A minibinder against a gammaproteobacterial GTP-binding protein

The starting design was a 79-residue minibinder, with two helices and two short strands, set against a GTP-binding protein from Gammaproteobacteria. All structures and binding outcomes described here came from a prediction model, and none was measured experimentally.

Target: MNAALFKEYLPLLQKSEPTIKQPVKWKNALGELNANLDISIADPAKSSSSTNKDIKSLNFDVKLPLNVVTETAKQLNLSEGMDAEKAQKRADKQISGMMTLGQMFQLITIDNNTASLQLRYTPGKVVFNGQEMSEEEFMSRAGRFVH

Starting design: MIFAFIFAYYGTAIYLKQITEDLKQRQGKDDYSIENTEMEIDSKNPKAEKLLKILFKEAMEAIKEFIRYIRRRRRRRRR

Predicted complex (target, then binder):
């Protein structure tokens, strides 16, 4: 019954307006991957109005140098017993496929062999990869992705 | 929905930490490292902060066990 207990305490949690932050930096010999999550949760009673009264702000960043992620995929394939040639080829295909899909759905931008994604949310306004849009427009785009 | 997103991000960070340790310890890849993987929670209400930390601790343990389960299944397949 954790769900029932969560519903009982959720208003208390929201009234405290917690901030949740988790930066991640992950490195290998080829460079570093960077990500950041920074969320401020709103008290719905203080929200003046919007379609999303739960979030005061959200910042999400990812920078994935493709050589870093590909080498990591290769090393994981090697650790599973794959030979070096096959491990490299599988890693190349995995990363290429994911980047193609990410670009196809307009989720990532690739520049200088680095995939990036940036989201800035405040009530009524979303900036996604430098593009300003409404919450409704963003959710429509996201809905197409999950269908 | 926002909490599901937070748990997915946190789960990914846990996964990266686990593979980093695996690569360093079992395969001698000392140049792998991960920084700032611990989730920072801050709140104006001490009771709410304590409750959030408890909820995330329980979720963290569940995510860790799920990741271990998935990784064990992969290893059994690749004898």
């Amino acid at each position: 019954m954790n769900a029932a207990l969560f519903k009982e305490y959720l208003p208390l949690l929201q009234k405290s307006e917690p901030t949740i932050k988790q930066p991640v930096k992950w490195k290998n010999a080829l460079g570093e991957l960077n990500a950041n999550l920074d969320i401020s949760i709103a008290d719905p009673a203080k929200s003046s109005s919007s379609t999303n009264k739960d979030i005061k702000s959200l910042n999400f960043d990812v920078k994935l140098p493709l050589n870093v992620v590909t080498e990591t995929a290769k090393q994981l394939n090697l650790s599973e017993g794959m030979d070096a040639e096959k491990a490299q080829k599988r890693a190349d295909k995995q990363i290429s496929g994911m980047m193609t899909l990410g670009q196809m759905f307009q989720l990532i931008t690739i520049d200088n062999n680095t995939a990036s994604l940036q989201l800035r949310y405040t009530p009524g306004k979303v900036v996604f990869n430098g593009q300003e849009m409404s919450e409704e427009e963003f959710m429509s785009r996201a809905g197409r992705f999950v269908h | 929905m926002i909490f599901a997103f937070i748990f997915a991000y946190y789960g990914t960070a846990i996964y990266l930490k686990q593979i980093t340790e695996d690569l360093k310890q079992r395969q001698g890849k000392d140049d792998y490292s991960i920084e700032n993987t611990e989730m920072e929670i801050d709140s104006k209400n001490p009771k709410a902060e304590k409750l959030l930390k408890i909820l995330f601790k329980e979720a963290m343990e569940a995510i860790k066990e799920f990741i271990r389960y998935i990784r064990r299944r992969r290893r059994r397949r690749r004898r």

The binder's first helix lay across the target's strands, where binder Tyr9 touched target Val24, Ala35, Leu37 and Phe60 and hydrogen-bonded to the backbone of target Gln22. The binder's strands paired with target Thr19, Lys21, Lys25 and Lys27, while its second helix met target Tyr9 and Leu13. Each variant carried replacements in the binder and was compared with the current lead, initially this design.

1. I6V+Y9F left predicted binding about the same, and the lead stood. The shorter Val6 only grazed target Ile39. Phe9 lost the hydrogen bond to target Gln22 but kept most of the ring's packing, suggesting that the hydroxyl was dispensable.

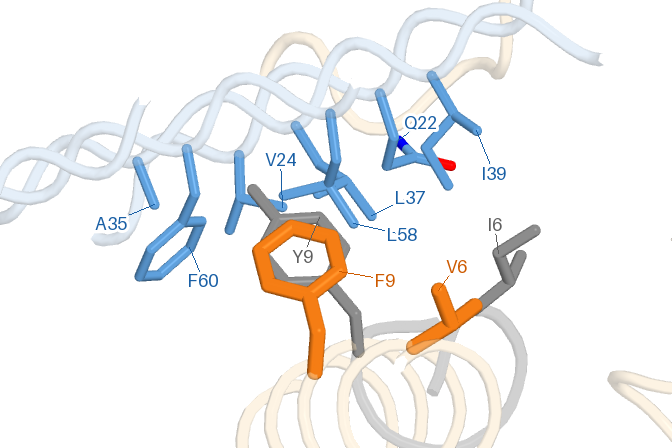
Y9F and I6V near target Gln22, Leu37, Ile39 and Phe60, with old side chains gray, new ones orange and target residues blue. Only one of the repeated predictions is pictured each time, with dashes for its possible hydrogen bonds; some don't hold up in repeat predictions, and the text doesn't count them.

2. L16Y+M39G+L52N+F56I made no appreciable difference in the model and was not kept. Tyr16 lay against target Trp26, as leucine had. Positions 39 and 56 let go of target Ile20, while Asn52 exchanged packing on target Pro18 for a hydrogen bond to target Ser16, perhaps in partial compensation.

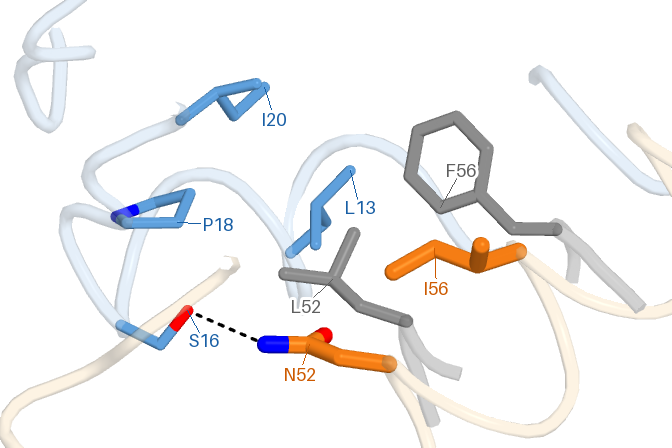
L52N and F56I with target Leu13, Ser16, Pro18 and Ile20.

3. L16V+Y32R+E35W+R78V was less likely to bind, by the model, and was dropped. No reliable placement emerged, so the cause was uncertain. In the lead, binder Leu16 and Tyr32 had both touched target Trp26, and binder Glu35 had made a salt bridge to target Lys27 that tryptophan could not form.

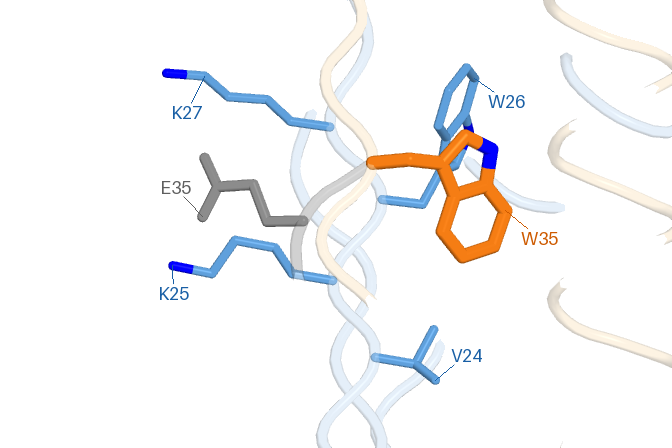
E35W beside target Lys25, Trp26 and Lys27.

4. With Q27E+E38I+S43K+R74H, predicted binding held level and the lead stayed. Lys43 gave up serine's hydrogen bond to target Ser16 and its contact with target Pro18. The other replaced residues had only brushed the target, which probably explained their tolerance.

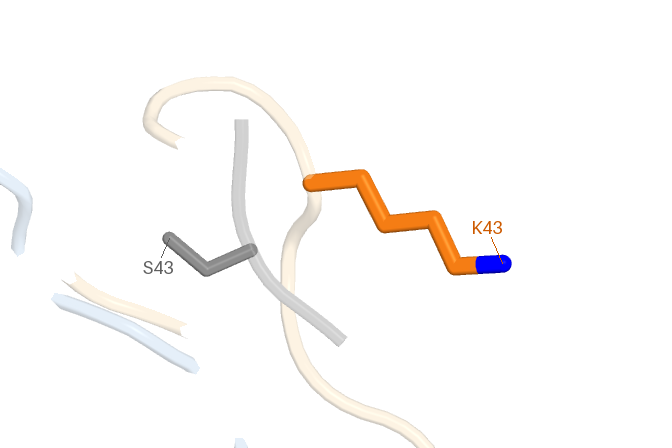
S43K, with the old binder laid onto the new pose and no target residue close enough to draw.

5. Y15R+L52M brought no predicted change and was set aside. Binder Tyr15 had scarcely reached target Leu76, so little was lost there. The flexible Met52 preserved leucine's contacts with target Leu13 and Pro18 and extended to target Ile20.

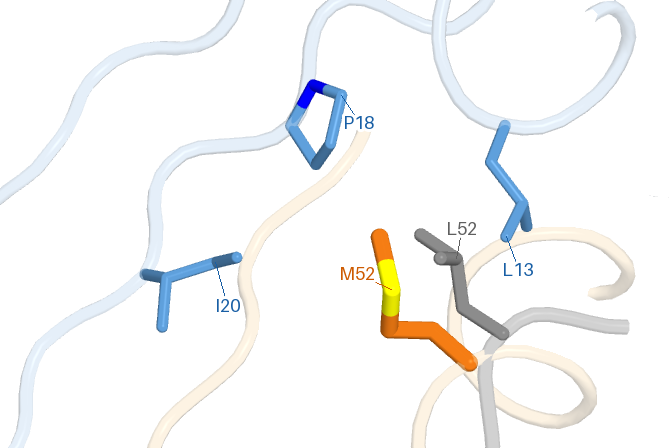
L52M with target Leu13, Pro18 and Ile20.

6. Y9R+L16M+Y32M+E38T gave a predicted loss and was discarded. The model could not place it with confidence. Arg9 put a charge where a ring had covered hydrophobic target residues, a plausible penalty, but both binder Leu16 and Tyr32, neighbors of target Trp26, had changed too.

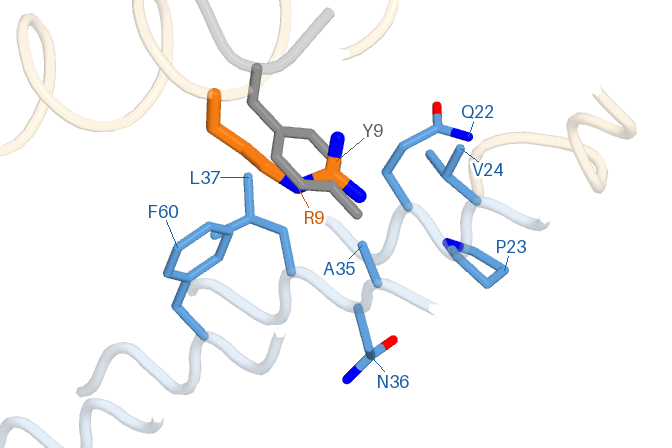
Y9R among target Gln22, Val24, Leu37 and Phe60.

7. I6T+Y32E+L51K+L52A was expected to be a weaker binder, so the lead remained. The complex had no dependable pose. Polar, charged or small side chains had replaced those resting on target Ile39, Trp26 and Leu13, and the combined loss of hydrophobic surface may have been responsible.

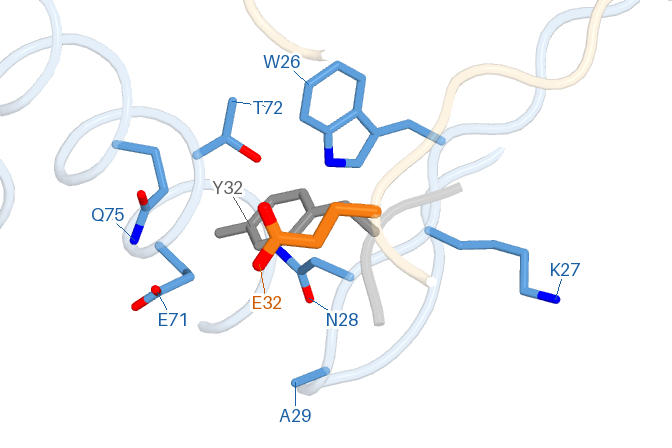
Y32E near target Trp26, Asn28 and Thr72.

8. For Y9M+Y10R+L16F+L51Y the model predicted a loss, and the variant was dropped. Its placement was too uncertain to read contacts. The rings of binder Tyr9 and Tyr10, both formerly against target Gln22, were gone, while bulkier rings replaced leucines facing target Trp26 and Leu13. No single cause could be separated.

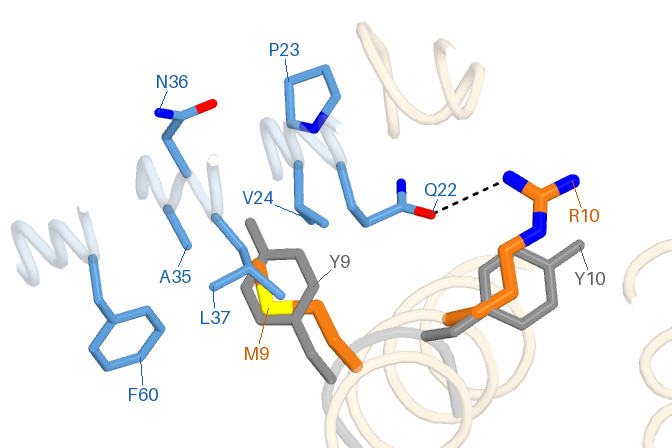
Y9M and Y10R with target Gln22, Val24, Leu37 and Phe60.

9. I6L+S33I+M39P+A62E produced a predicted gain and became the current lead. Leu6 retained target Ile39, and Pro39 moved from target Ile20 to Gln22. Ile33 kept the backbone pairing with target Lys27, while Glu62 made only marginal contact. Isoleucine favors strands and proline stiffens loops, so a better-ordered binding edge was possible, though neither was tested alone.

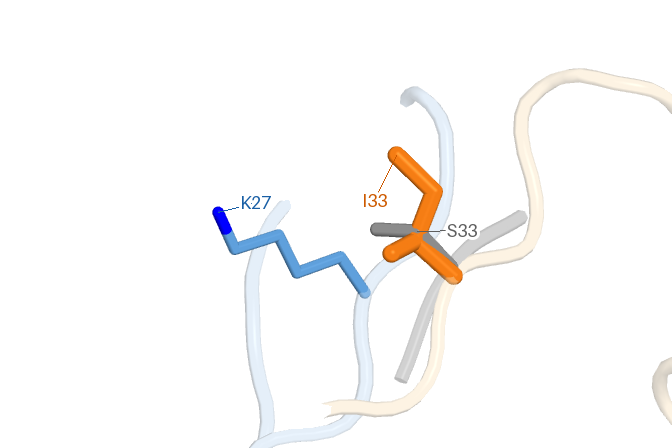
S33I beside target Lys27.

10. I2V+Y15F+D31N+I34L was predicted to bind more weakly and was not kept. Asn31 lost aspartate's hydrogen bond to the backbone of target Ala29, and Leu34 held target Trp26 but not Val24. Either might have loosened this end of the paired strands. Val2 still touched target Ile55, and Phe15 had no lasting contact.

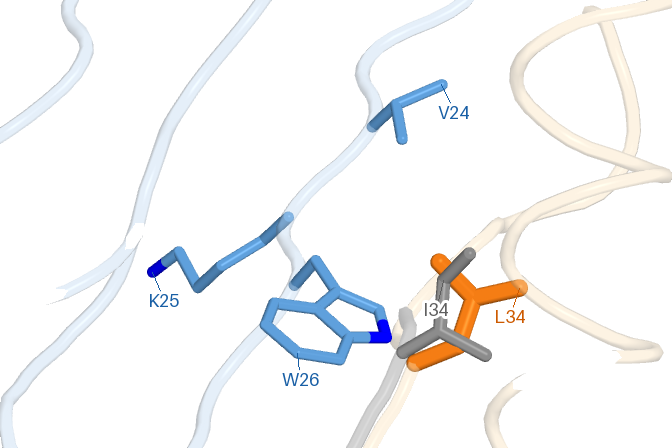
I34L with target Val24, Lys25 and Trp26.

11. Q27L+F66E came out even with the lead in the model and did not replace it. Leu27 settled against target Gln75 and Ser79, whereas glutamine had barely reached Ser79. Position 66 stayed off the interface. Contacts lost elsewhere, including binder Ile19 with target Trp26, may have offset the new packing.

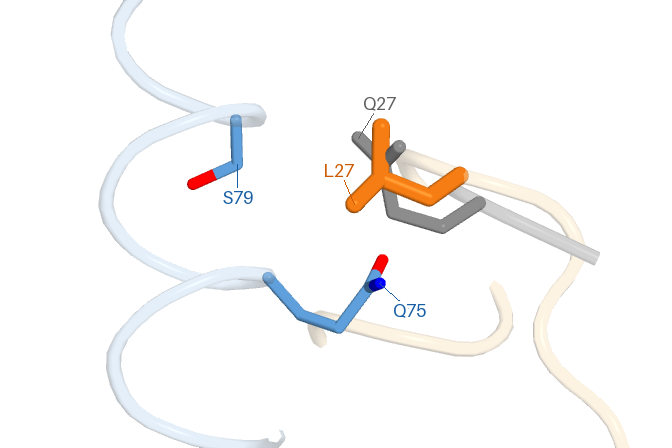
Q27L with target Gln75 and Ser79.

12. I19V+P39N+S43L+L51M resulted in a predicted loss, leaving the lead in place. The shorter Val19 touched target Leu76 but no longer Trp26, and Leu43 lost target Ser16. Met51 preserved leucine's contacts. Asn39 added a hydrogen bond to target Gln22, apparently too little to make up for the thinner packing.

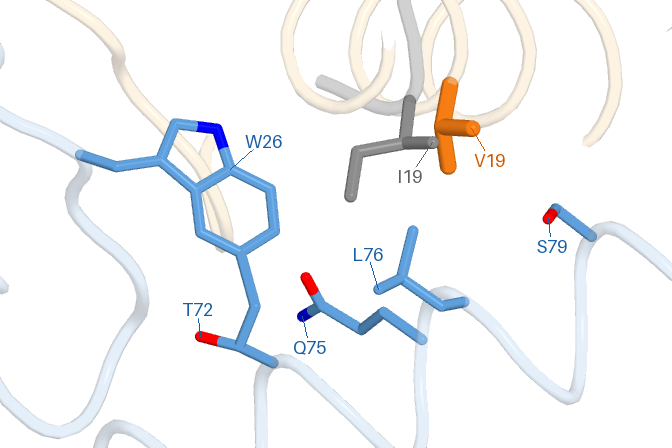
I19V among target Trp26, Gln75 and Leu76.

13. Q27L+N36L gave a large predicted gain and became the current lead. Leu27 rested on target Ser79. Leu36 packed against target Gln22, in place of asparagine's backbone hydrogen bond there and its contact with target Pro23. Binder Tyr10 also gained a hydrogen bond to that glutamine. Because Q27L had brought no gain alongside F66E, N36L or the pairing of the two leucines was the likelier source.

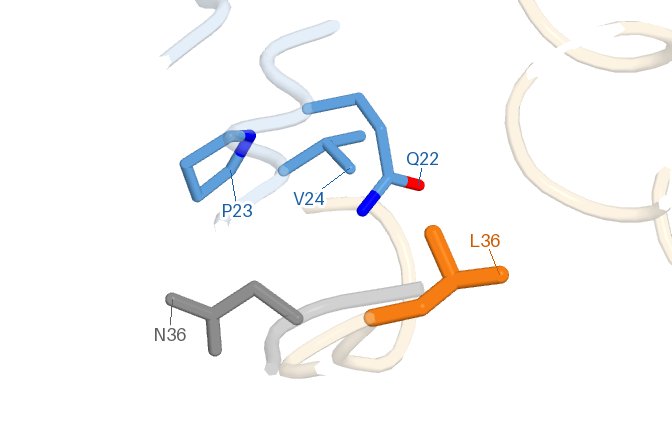
N36L with target Gln22, Pro23 and Val24.

14. D42K+L51I left the prediction essentially unchanged and was not adopted. Position 42 paired with target Thr19 through its backbone, which presumably allowed the charge reversal. Ile51 covered target Tyr9 and Leu13 as leucine had.

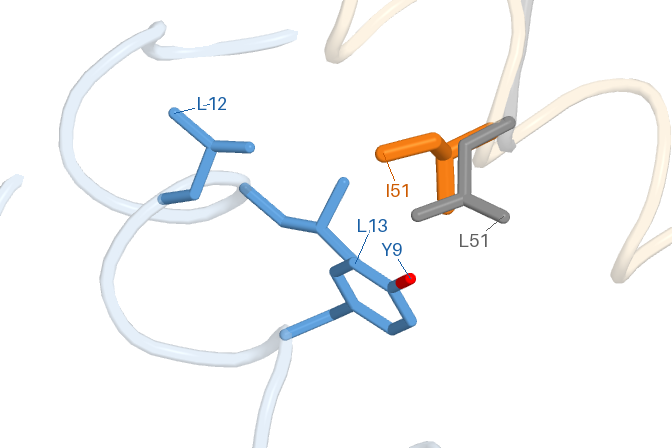
L51I with target Tyr9, Leu12 and Leu13.

15. Y9L+K29R+L51A+L52F was far less likely to bind, by the model, and was discarded. Leu9 lacked tyrosine's reach to target Ala35 and Phe60 and its hydrogen bond to Gln22, while Ala51 lost target Leu13. Arg29 gained a salt bridge to target Glu71, and Phe52 traded target Pro18 for Ile20. Since phenylalanine had been tolerated at position 9, losing the ring was a likely contributor.

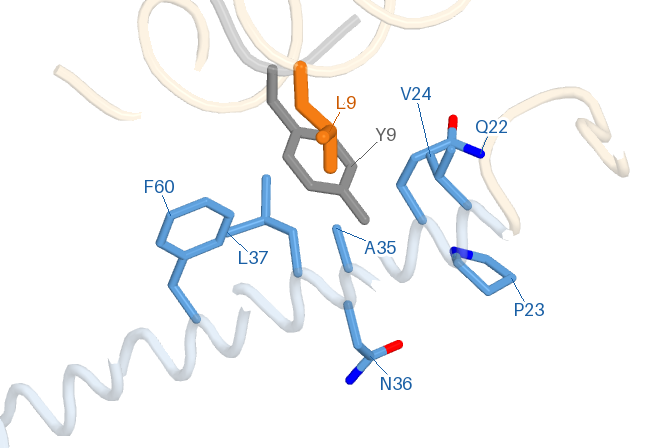
Y9L among target Gln22, Ala35, Leu37 and Phe60.

16. F5I+I19V+L27N+E35D led to a large predicted loss, and the lead stood. Ile5 no longer met target Phe60, Val19 shifted from target Trp26 to Leu76, and Asn27 left target Ser79. Asp35 kept its backbone pairing but, one carbon shorter than glutamate, lost the salt bridge to target Lys27. These losses probably added together.

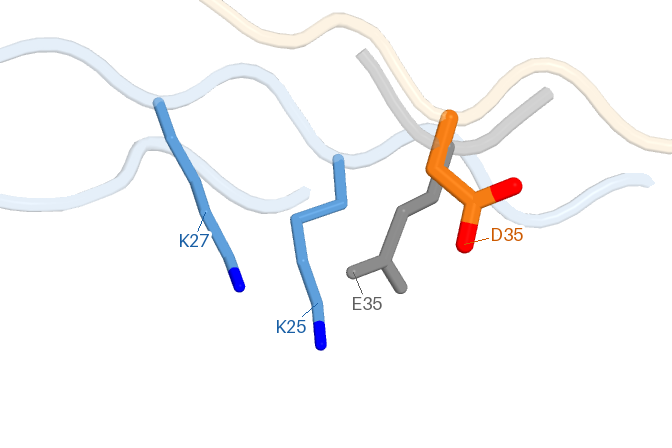
E35D with target Lys25 and Lys27.

17. T12F+K29A+D42K+R71Y was expected to be a stronger binder and became the current lead. Phe12 reached target Leu33, where threonine had made no stable contact. Ala29 gave up target Gln75, Lys42 maintained the pairing with target Thr19, and Tyr71 grazed target Leu76. The added hydrophobic packing of Phe12 was a plausible explanation, but it was not isolated.

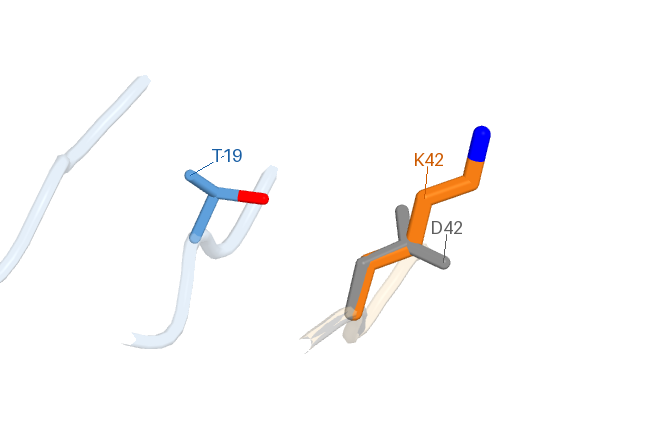
D42K beside target Thr19.

18. With F3Y+I34L, predicted binding neither rose nor fell appreciably, and the lead was retained. Tyr3 still met target Phe6, and Leu34 still met target Trp26. Unlike in variant 10, the lead's Ile34 had no packing on target Val24 to lose, which may have made leucine easier to accept.

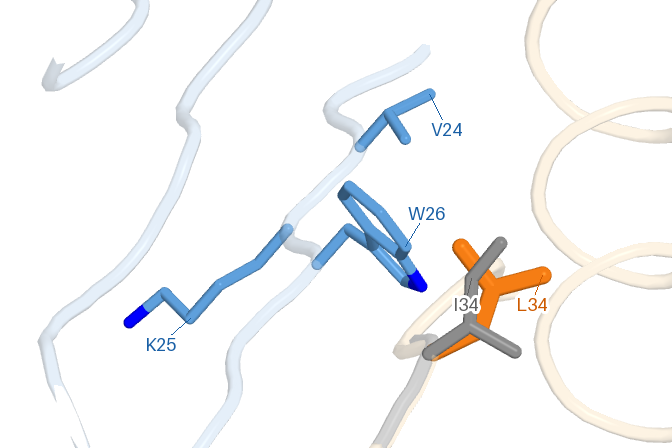
I34L with target Val24, Lys25 and Trp26.

19. L27Y+Y32T+I33Y+I34E was expected to be a much weaker binder and was dropped. Thr32 still touched target Trp26 but lost tyrosine's packing and hydrogen bonds with target Asn28 and Thr72. Glu34 set a charge against target Val24 and Trp26. Both changes plausibly hurt, despite a new hydrogen bond from Tyr33 to target Lys27. Tyr27 moved from target Ser79 to Leu78.

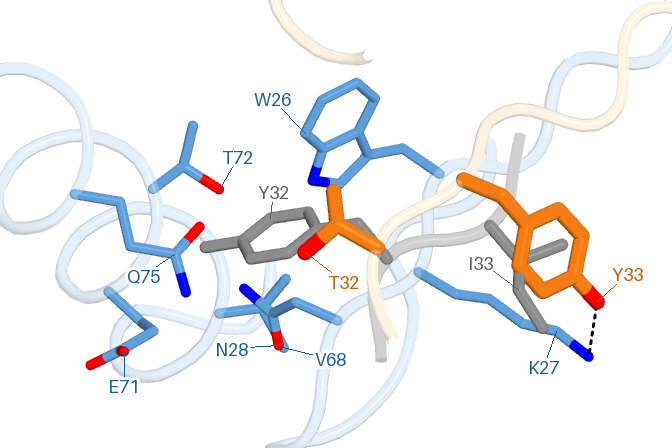
Y32T and I33Y near target Trp26, Lys27, Asn28 and Thr72.

The best design was variant 17, which carried I6L+T12F+Q27L+K29A+S33I+N36L+M39P+D42K+A62E+R71Y. It was predicted to bind far more strongly than the starting design, with a confidently modelled interface.

Final design: MIFAFLFAYYGFAIYLKQITEDLKQRLGADDYIIELTEPEIKSKNPKAEKLLKILFKEAMEEIKEFIRYIYRRRRRRRR

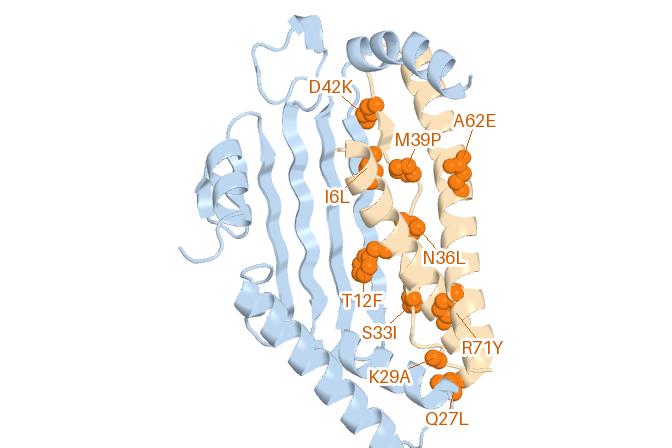
The whole final complex, with the target pale blue, the binder pale orange and side chains that differ from the start as orange spheres.

The predictions favored a binder that covered the target's hydrophobic strand surface while pairing with its edge. They favored an aromatic ring at binder position 9, with Phe5 nearby, over target Leu37 and Phe60. Around target Trp26 they favored leucine or tyrosine at 16, isoleucine at 19, isoleucine or leucine at 34, and Tyr32, which also reached target Asn28 and Thr72. Every variant that replaced Tyr32 fared worse, though always in combination with other replacements.

Along the strands, the model favored intact backbone pairing at binder positions 33, 35, 40 and 42, with glutamate at 35 to reach target Lys27. Leucines at 27 and 36 accompanied the largest predicted gain, and a sizeable aliphatic residue at 51 suited target Tyr9 and Leu13. Positions 42 and 52 were more permissive. The changes to avoid, as far as combined replacements could show, were charges against the hydrophobic patches and shorter side chains at binder positions 9, 19, 32, 35 and 51 that gave up their packing or salt bridge.